Interviewer: What chemical problem does this site pose?

Designer: It asks one small surface to satisfy both grease and charge. The target is a ParB/Sulfiredoxin domain-containing protein from Bacteria. Its site offers Leu48, Phe51, Met71, Leu85, Tyr115 and Leu116 for packing, but Arg45, Arg68, Glu72, Lys113, Glu119 and Lys120 sit among them. A binder has to bury the first group without stranding the second. Nothing here comes from the bench: the structures and the effects on binding are all a model's predictions.

Interviewer: Which sequences are we starting from?

Designer: Both are numbered sequentially along the chain, so the nanobody's numbers are not from an antibody scheme.
Target: MRERIEKEKKMPKIPQIIKDVGFDFHWSEEKVWKLEVAITEMDIRELLWHFDVPFLDAKGERYNLTPREMMEHPDEHPEEHTRTLNADMRYPLDIMENKGRWLMLDGLHRLMKAYLNAEKSVRVRIIPRERIPEIVQ
Starting nanobody: EVQLVESGGGLVQAGGSLRLSCAASGSISSVLAVGWYRQAPGKQRVVVASITRLGLLNYSNSVKGRFTISRDNAKNTVYLQMNSLKPEDTAVYYCWLEKFLFREYWGQGTQVTVSS

Computed backbone of the complex, before any changes:
């Protein structure tokens, strides 16, 4: 039997919508946490757009599950649902302006938990773009 | 579209009890919050009690310890057990439900009158 002469190497697929909205750098959550940035309140509606982007993982693959799908069908996504239930609401969300929106650096599960508890505002730290060199990895 | 129908209101003497029920036309297990508001004559509608999607209970200070909110997801029904009723609890009580993106739905209300 002859296999195809060469199989294309399968790469993890990153959905175009994540590329379209995402940061153009990689960062360390630990470095972000070490920054000294004031906590403020934000209308949660400014952040709900995250729920339609497949930031979550399912079935051993990355970036293939939206927060909306997980929250609508938690019994089908018990691992992500449990992470949401266990999110520690003592910590504010870390966000940065990107392409005209507030994009999450850290705290997506905390955002989901706040939403599922019908919270109308959330505690955030707005990380200035000037601080990017301090958090890249 | 969700329809909400309240029942269980009426006239009761101070110190008495009433149990309000709210039947929803759709599932309440996945909504963000369900609860009760009330509107006394000449006043604005205010929250009485609510249950969030994750089961967090909220009560106004004026009813804590006297009222108990609960739900039966299998029957798509929300309850408000009102004990130790006072004349100031006299109001129209509205069932309220909040769906995704904070869309709100309201019942038509049921009158509760507490006589002294």
């Amino acid at each position: 039997m002859r296999e195809r002469i060469e199989k294309e190497k399968k790469m993890p697929k990153i959905p175009q919508i994540i590329k379209d909205v995402g940061f153009d750098f990689h960062w360390s959550e630990e470095k972000v946490w070490k920054l000294e940035v004031a906590i403020t309140e934000m209308d949660i509606r400014e952040l709900l757009w995250h729920f339609d982007v497949p930031f979550l993982d399912a079935k051993g693959e990355r970036y293939n599950l939206t927060p909306r799908e997980m929250m609508e069908h938690p019994d089908e996504h018990p691992e992500e649902h449990t992470r949401t239930l266990n999110a520690d609401m003592r910590y504010p969300l870390d966000i940065m302006e990107n392409k005209g929106r507030w994009l999450m650096l850290d705290g997506l599960h905390r955002l989901m938990k706040a939403y599922l508890n019908a919270e109308k505002s959330v505690r955030v730290r707005i990380i200035p773009r000037e601080r990017i060199p301090e958090i890249v990895q | 579209e969700v329809q909400l129908v309240e029942s269980g209101g009426g006239l009761v003497q101070a110190g008495g009890s009433l149990r309000l029920s709210c039947a929803a036309s759709g599932s309440i297990s996945s909504v963000l919050a369900v609860g009760w508001y009330r509107q006394a004559p000449g006043k604005q509608r205010v929250v009485v009690a609510s249950i969030t999607r994750l089961g967090l209970l909220n009560y106004s200070n004026s009813v804590k310890g006297r009222f108990t909110i609960s739900r039966d997801n299998a029957k798509n029904t929300v309850y408000l057990q009102m004990n130790s009723l006072k004349p100031e609890d006299t109001a129209v009580y509205y069932c309220w439900l909040e769906k995704f993106l904070f869309r709100e739905y309201w019942g038509q209300g049921t009158q509760v009158t507490v006589s002294s």
In the starting model, the binder's Leu32 in CDR1 packs on the target's Tyr115. In CDR2, Thr52 hydrogen-bonds to Asn117, the Arg53 side chain hydrogen-bonds to the backbone of Met71, and Leu54 packs on Leu85, Leu116 and Asn117. In CDR3, Glu98 forms a salt bridge with Lys120, while Phe100, Leu101 and Phe102 gather around Tyr115. This is the first template.

Interviewer: Take Arg53 in CDR2. Would R53K be a predicted gain or a loss for binding to the target?

Designer: A loss, and a large one, so the template stays. Arg53 reaches the backbone of Met71 and packs on Leu116. Lys53 keeps the positive charge, yet the model cannot place it with confidence. Charge alone is probably not what this position supplies.

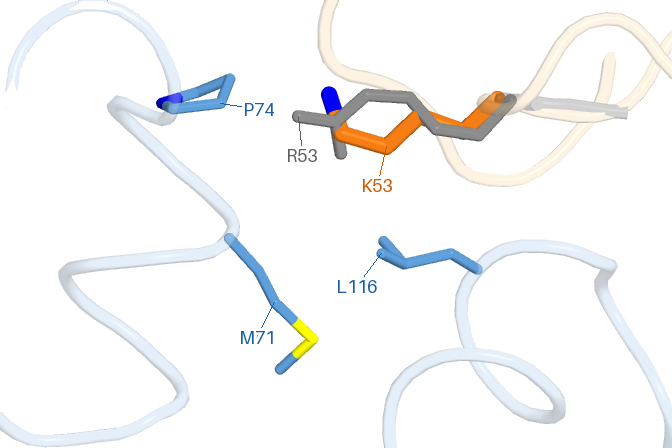
Close-up of R53K, with the old side chain gray, the new one orange and the target's Met71, Pro74 and Leu116 blue. Here and below, any dashes link polar atoms that lie close in one sampled model; the text follows the consensus of the predictions, so the two can differ.

Interviewer: Next come two CDR2 mutations together, T52S + L56K. Could they cost the binder some of its predicted grip on the target?

Designer: No, the modelled grip tightens, and this mutant becomes the template. Ser52 keeps Thr52's hydrogen bond and packing at Asn117. Leu56 hardly meets the target, whereas Lys56 packs on Asn117 and forms a salt bridge with Glu119. Phe102 loses its contact with Ala118. The new charge pair is a likely contributor, but the two mutations are not separated.

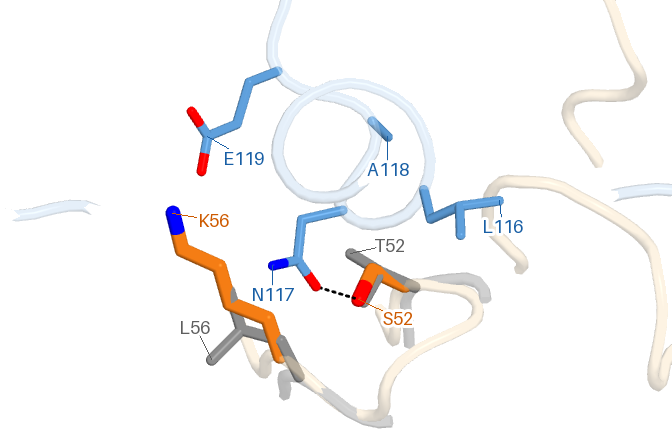
Close-up of T52S + L56K beside the target's Leu116, Asn117, Ala118 and Glu119.

Interviewer: R103E reverses a charge late in CDR3. Is predicted binding to the target preserved, improved, or reduced following it?

Designer: Improved, so Glu103 joins the template. Neither Arg103 nor Glu103 holds a steady contact with the target, so the contacts do not explain the gain. An effect of charge at longer range is possible, but the model does not show one.

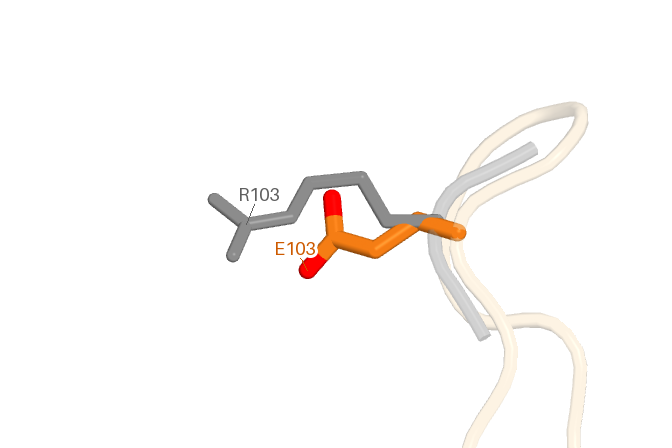
Close-up of R103E, where no target residue is close enough to be drawn.

Interviewer: Staying in CDR3, does E98S + F102Q leave predicted binding unchanged?

Designer: No, it is expected to go down, and the template stands. Ser98 gives up the salt bridge with Lys120. Gln102 only grazes Arg45, where Phe102 packs on both Arg45 and Lys120. Leu54 and Leu101 also lose contacts with target lysines. Losing a charge pair and an aromatic ring together plausibly hurts, though the shares cannot be divided.

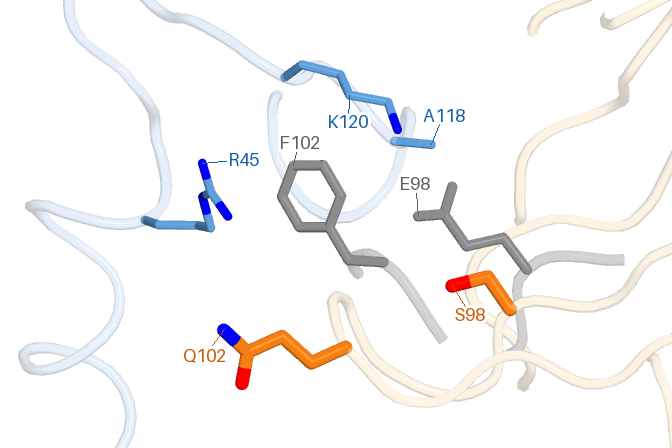
Close-up of E98S + F102Q beside the target's Arg45, Ala118 and Lys120.

Interviewer: Leu54 in CDR2 packs on Leu85, Lys113, Leu116 and Asn117 in this template. Would L54Q be a predicted gain or a loss?

Designer: A loss, again a large one, and it is not carried forward. The model finds no reliable placement for Gln54. A likely reason is polarity: glutamine is close to leucine in size but pays more to be buried against Leu85 and Leu116.

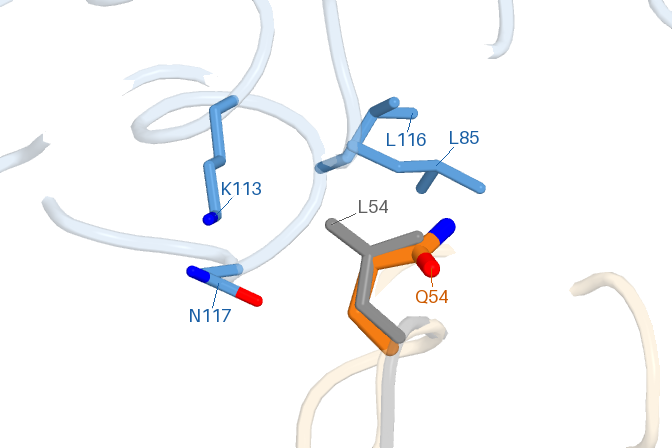
Close-up of L54Q beside the target's Leu85, Lys113, Leu116 and Asn117.

Interviewer: Back to Arg53, this time with a greasy replacement. Could R53V cost the binder some of its predicted grip?

Designer: Yes, the grip loosens greatly in the model, so Arg53 stays. Val53 still packs on Leu116 but cannot make the side-chain hydrogen bond to Met71's backbone. The whole pose shifts: Phe100 gains packing on Met71, Glu72 and Tyr115, while Ser52 loses its hydrogen bond to Asn117. The lost polar reach probably outweighs the added packing.

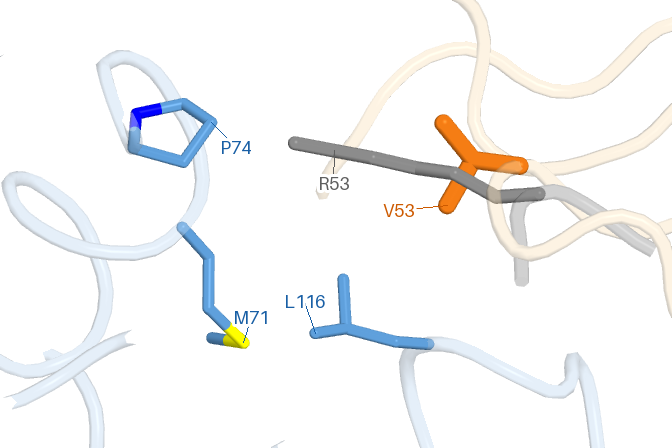
Close-up of R53V beside the target's Met71, Pro74 and Leu116.

Interviewer: Phe100 in CDR3 only brushes Tyr115 in the template. Is predicted binding preserved, improved, or reduced following F100L?

Designer: Reduced, and the template is kept. That is awkward for contact counting, because Leu100 packs on Met71, Glu72 and Tyr115. Elsewhere, Leu54 lets go of Lys113, and both Leu101 and Phe102 let go of Lys120. Those losses may matter, but the contacts do not settle it.

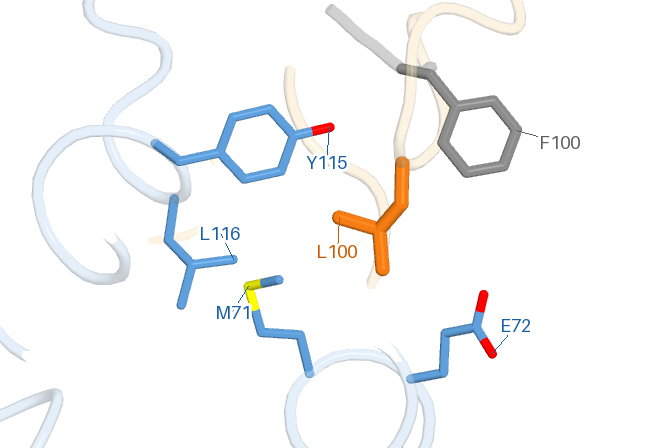
Close-up of F100L beside the target's Met71, Glu72, Tyr115 and Leu116.

Interviewer: Does R53N, a shorter polar choice, leave predicted binding unchanged?

Designer: No, it goes down by the model's estimate, and Arg53 remains. Asn53 packs on Leu116 and gains a backbone-to-backbone hydrogen bond there, but the side-chain bond to Met71's backbone disappears. Asparagine is polar but shorter, so reach is a plausible shortfall.

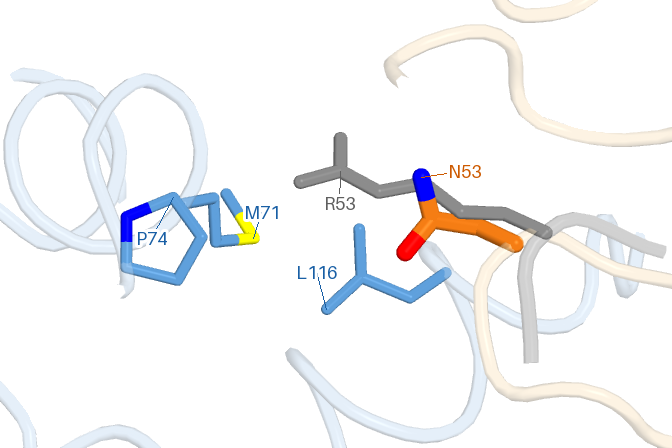
Close-up of R53N beside the target's Met71, Pro74 and Leu116.

Interviewer: Now three mutations, one in each CDR: A33V + N58R + L101F. Would they be a predicted gain or a loss?

Designer: A gain, and all three enter the template. Val33 packs on Ala118, which Ala33 barely meets. Arg58 forms a salt bridge with Glu119 and a side-chain hydrogen bond to Asn117's backbone, where Asn58 has no steady contact. Phe101 packs on Phe51, Arg68 and Tyr115, and its backbone hydrogen-bonds to Tyr115. Arg53 trades its Met71 bond and Leu116 packing for a backbone-to-backbone bond with Leu116. More buried surface and a new charge pair fit the gain, but it belongs to the trio.

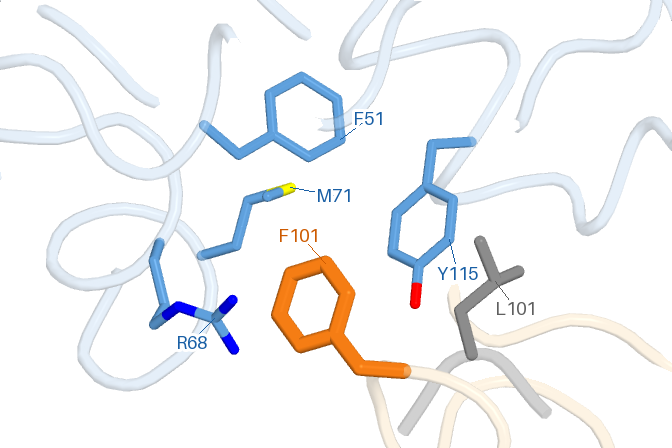
Close-up of L101F, with the earlier binder overlaid, beside the target's Phe51, Arg68, Met71 and Tyr115.

Interviewer: R58Y tests one of those newcomers by itself. Could it cost the binder some of its predicted grip?

Designer: Yes, the grip is expected to loosen, so Arg58 stays. Tyr58 has no steady contact, and both the salt bridge with Glu119 and the bond to Asn117's backbone are gone. With only this position changed, the result suggests that Arg58's charge and hydrogen bonding are useful.

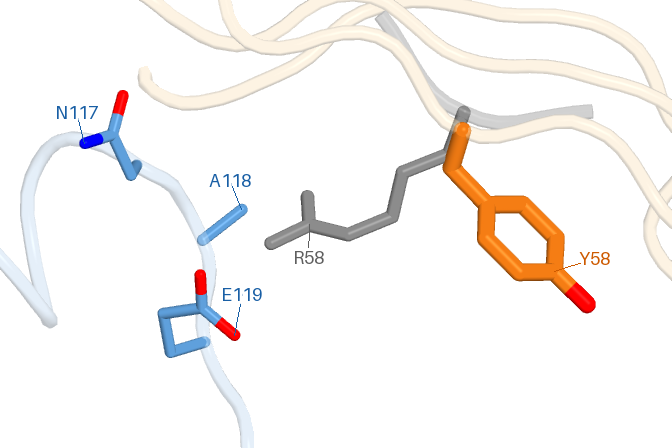
Close-up of R58Y beside the target's Asn117, Ala118 and Glu119.

Interviewer: Next is S52P + G55Q + F101I, two changes in CDR2 and one in CDR3. Is predicted binding preserved, improved, or reduced?

Designer: Reduced, by a wide margin, and the template holds. None of the three new residues is placed confidently. Proline cannot offer the side-chain hydrogen bond Ser52 makes to Asn117, and isoleucine lacks Phe101's aromatic ring. Either could contribute, as could Gln55; the combination hides which matters.

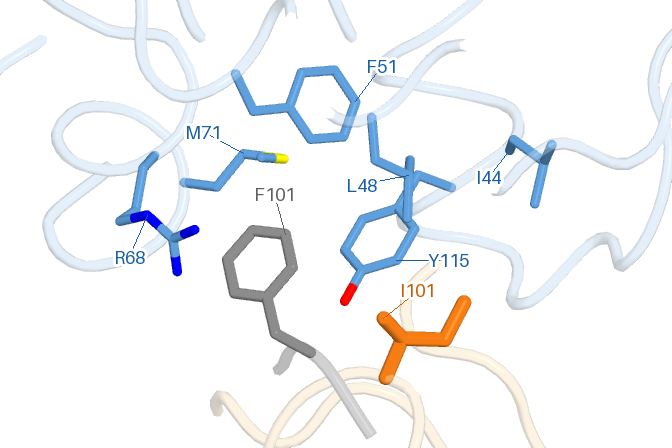
Close-up of F101I, laid onto the earlier pose, beside the target's Ile44, Leu48, Phe51, Arg68, Met71 and Tyr115.

Interviewer: L54M swaps one greasy side chain for another. Does it leave predicted binding unchanged?

Designer: No, it goes down sharply in the model, and Leu54 is retained. Met54 touches the same four residues: Leu85, Lys113, Leu116 and Asn117. The only listed loss is Arg53's backbone-to-backbone bond with Leu116. Methionine's greater flexibility may make it a poorer fit, but the contacts alone do not account for so large a drop.

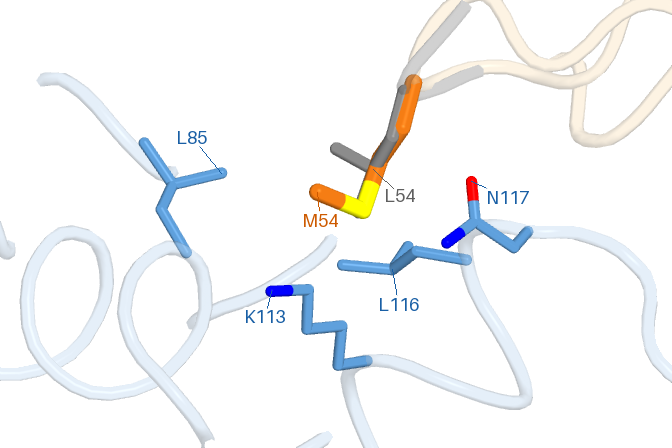
Close-up of L54M beside the target's Leu85, Lys113, Leu116 and Asn117.

Interviewer: In CDR1, Ser30 sits at the edge, just grazing Glu72. Would S30V be a predicted gain or a loss?

Designer: A loss, so Ser30 stays. Val30 has no steady contact, although Arg53 regains its hydrogen bond to Met71's backbone and its packing on Leu116. A greasy side chain near charged Glu72 may be unwelcome, but the contacts give no clear explanation.

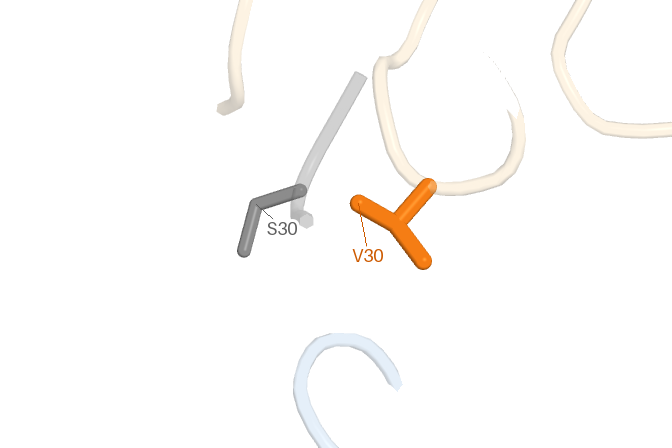
Close-up of S30V, with the earlier binder overlaid and no target residue close enough to be drawn.

Interviewer: R53M + L54F changes two neighbours in CDR2. Could it cost the binder some of its predicted grip?

Designer: Yes, the modelled grip loosens greatly, and neither mutation is kept. Both new side chains lack a confident placement. Phenylalanine is bulkier than leucine and may not fit where Leu54 packs, while methionine removes Arg53's charge. The pair cannot tell us which change does more harm.

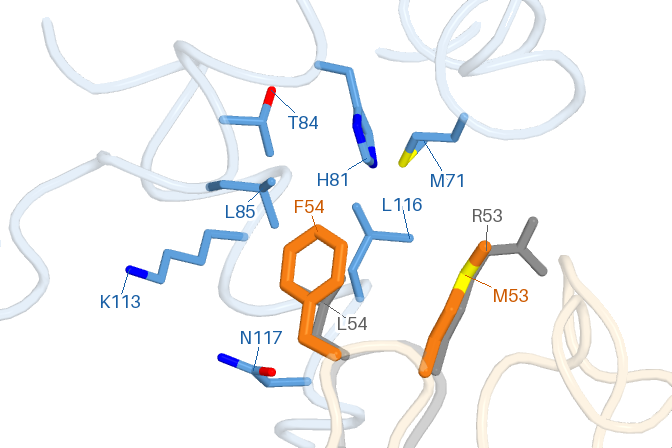
Close-up of R53M + L54F beside the target's Met71, His81, Thr84, Leu85, Lys113, Leu116 and Asn117.

Interviewer: S52T + R58N returns two CDR2 positions to their starting residues. Is predicted binding preserved, improved, or reduced?

Designer: Reduced, and heavily, so the template is unchanged. Thr52 still hydrogen-bonds to Asn117 and packs on it. Asn58 has no steady contact, losing the salt bridge with Glu119, and Arg53 loses its backbone bond with Leu116. The missing charge at 58 is the likelier cause, in line with R58Y, but Thr52 is not cleared.

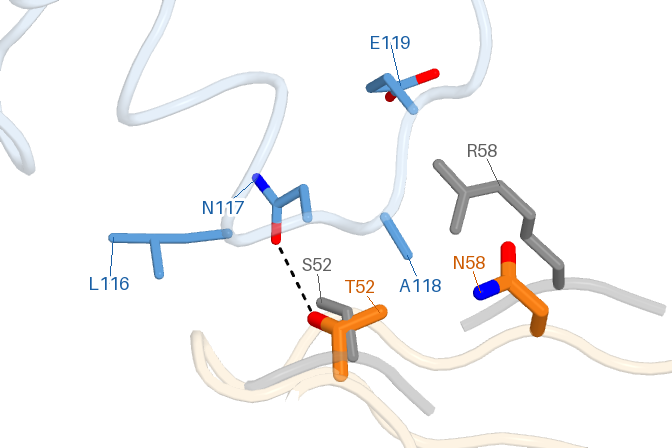
Close-up of S52T + R58N beside the target's Leu116, Asn117, Ala118 and Glu119.

Interviewer: Does L32S + L54F + F101Y, spread over all three CDRs, leave predicted binding unchanged?

Designer: No, it is predicted to fall a long way, and the template remains. The model places none of the three confidently. Ser32 is too small and polar to replace Leu32's packing on Tyr115 and Leu116, and Tyr101 brings a hydroxyl into a largely greasy contact. Both are plausible problems, as is Phe54, but they are not isolated.

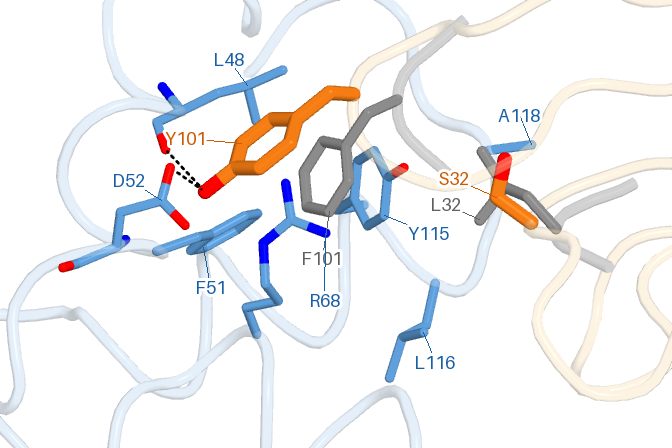
Close-up of L32S + F101Y beside the target's Leu48, Phe51, Asp52, Arg68, Tyr115, Leu116 and Ala118.

Interviewer: And L32F + V33T + S52G, two in CDR1 and one in CDR2: a predicted gain or a loss?

Designer: A loss, and a large one; the template stays as it is. Again, no new residue has a trustworthy position. Glycine has no side chain to hydrogen-bond with Asn117, threonine is more polar than the valine packed on Ala118, and phenylalanine is bulkier than Leu32. Any of these could hurt, and the trio does not rank them.

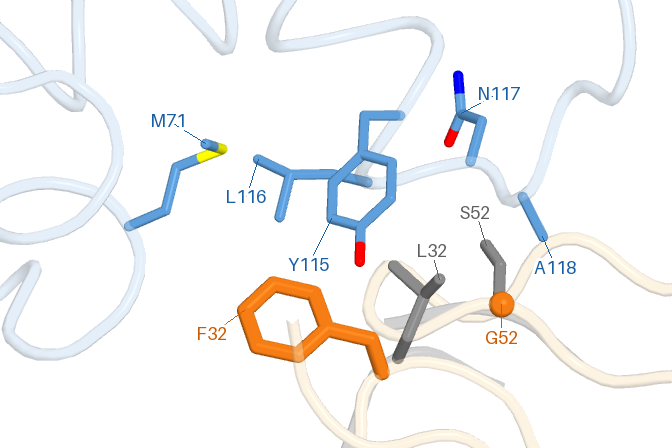
Close-up of L32F + S52G beside the target's Met71, Tyr115, Leu116, Asn117 and Ala118.

Interviewer: So which design stands at the end?

Designer: The template formed by A33V + N58R + L101F, which also carries T52S, L56K and R103E. It is predicted to bind far better than the starting design, with a confidently modelled interface.
Final nanobody: EVQLVESGGGLVQAGGSLRLSCAASGSISSVLVVGWYRQAPGKQRVVVASISRLGKLRYSNSVKGRFTISRDNAKNTVYLQMNSLKPEDTAVYYCWLEKFFFEEYWGQGTQVTVSS

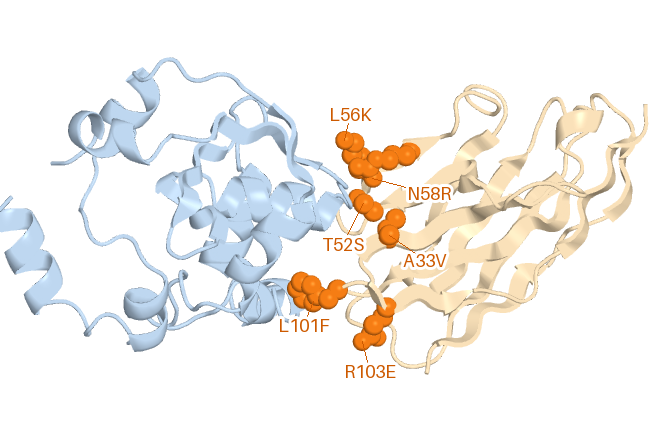
The whole final complex, with the target pale blue, the binder pale orange and the side chains that differ from the start shown as orange spheres.

Interviewer: What does this target want from a binder?

Designer: The predictions favor a greasy core with charge at its edge. At 54, keep leucine: glutamine and even methionine are each predicted to cost a lot, and phenylalanine fares badly in combinations. At 53, keep arginine: lysine, valine and asparagine each lose alone, even though its contacts vary between models.

Around the target's Tyr115, the predictions favor Leu32 and the aromatic Phe100 and Phe101. Only position 100 is tested alone, where leucine is worse. Phe102 packs on Arg45 and Leu48, and its replacement by glutamine is tested only alongside the loss of Glu98. Val33 suits Ala118, but that too rests on combined mutations.

Toward the target's Glu119, positive side chains look useful. Arg58 has the firmer support, since tyrosine alone is worse there; Lys56 arrives together with Ser52. At 52, a small side chain that can hydrogen-bond to Asn117 seems suitable, while proline and glycine appear only in losing combinations. Glu103 helps by itself for reasons the contacts do not reveal.

What to avoid, then, is polarity at 54, loss of the arginines at 53 and 58, and the assumption that more contacts mean better binding. F100L gains packing and S30V restores contacts at Arg53, yet both are predicted to be worse.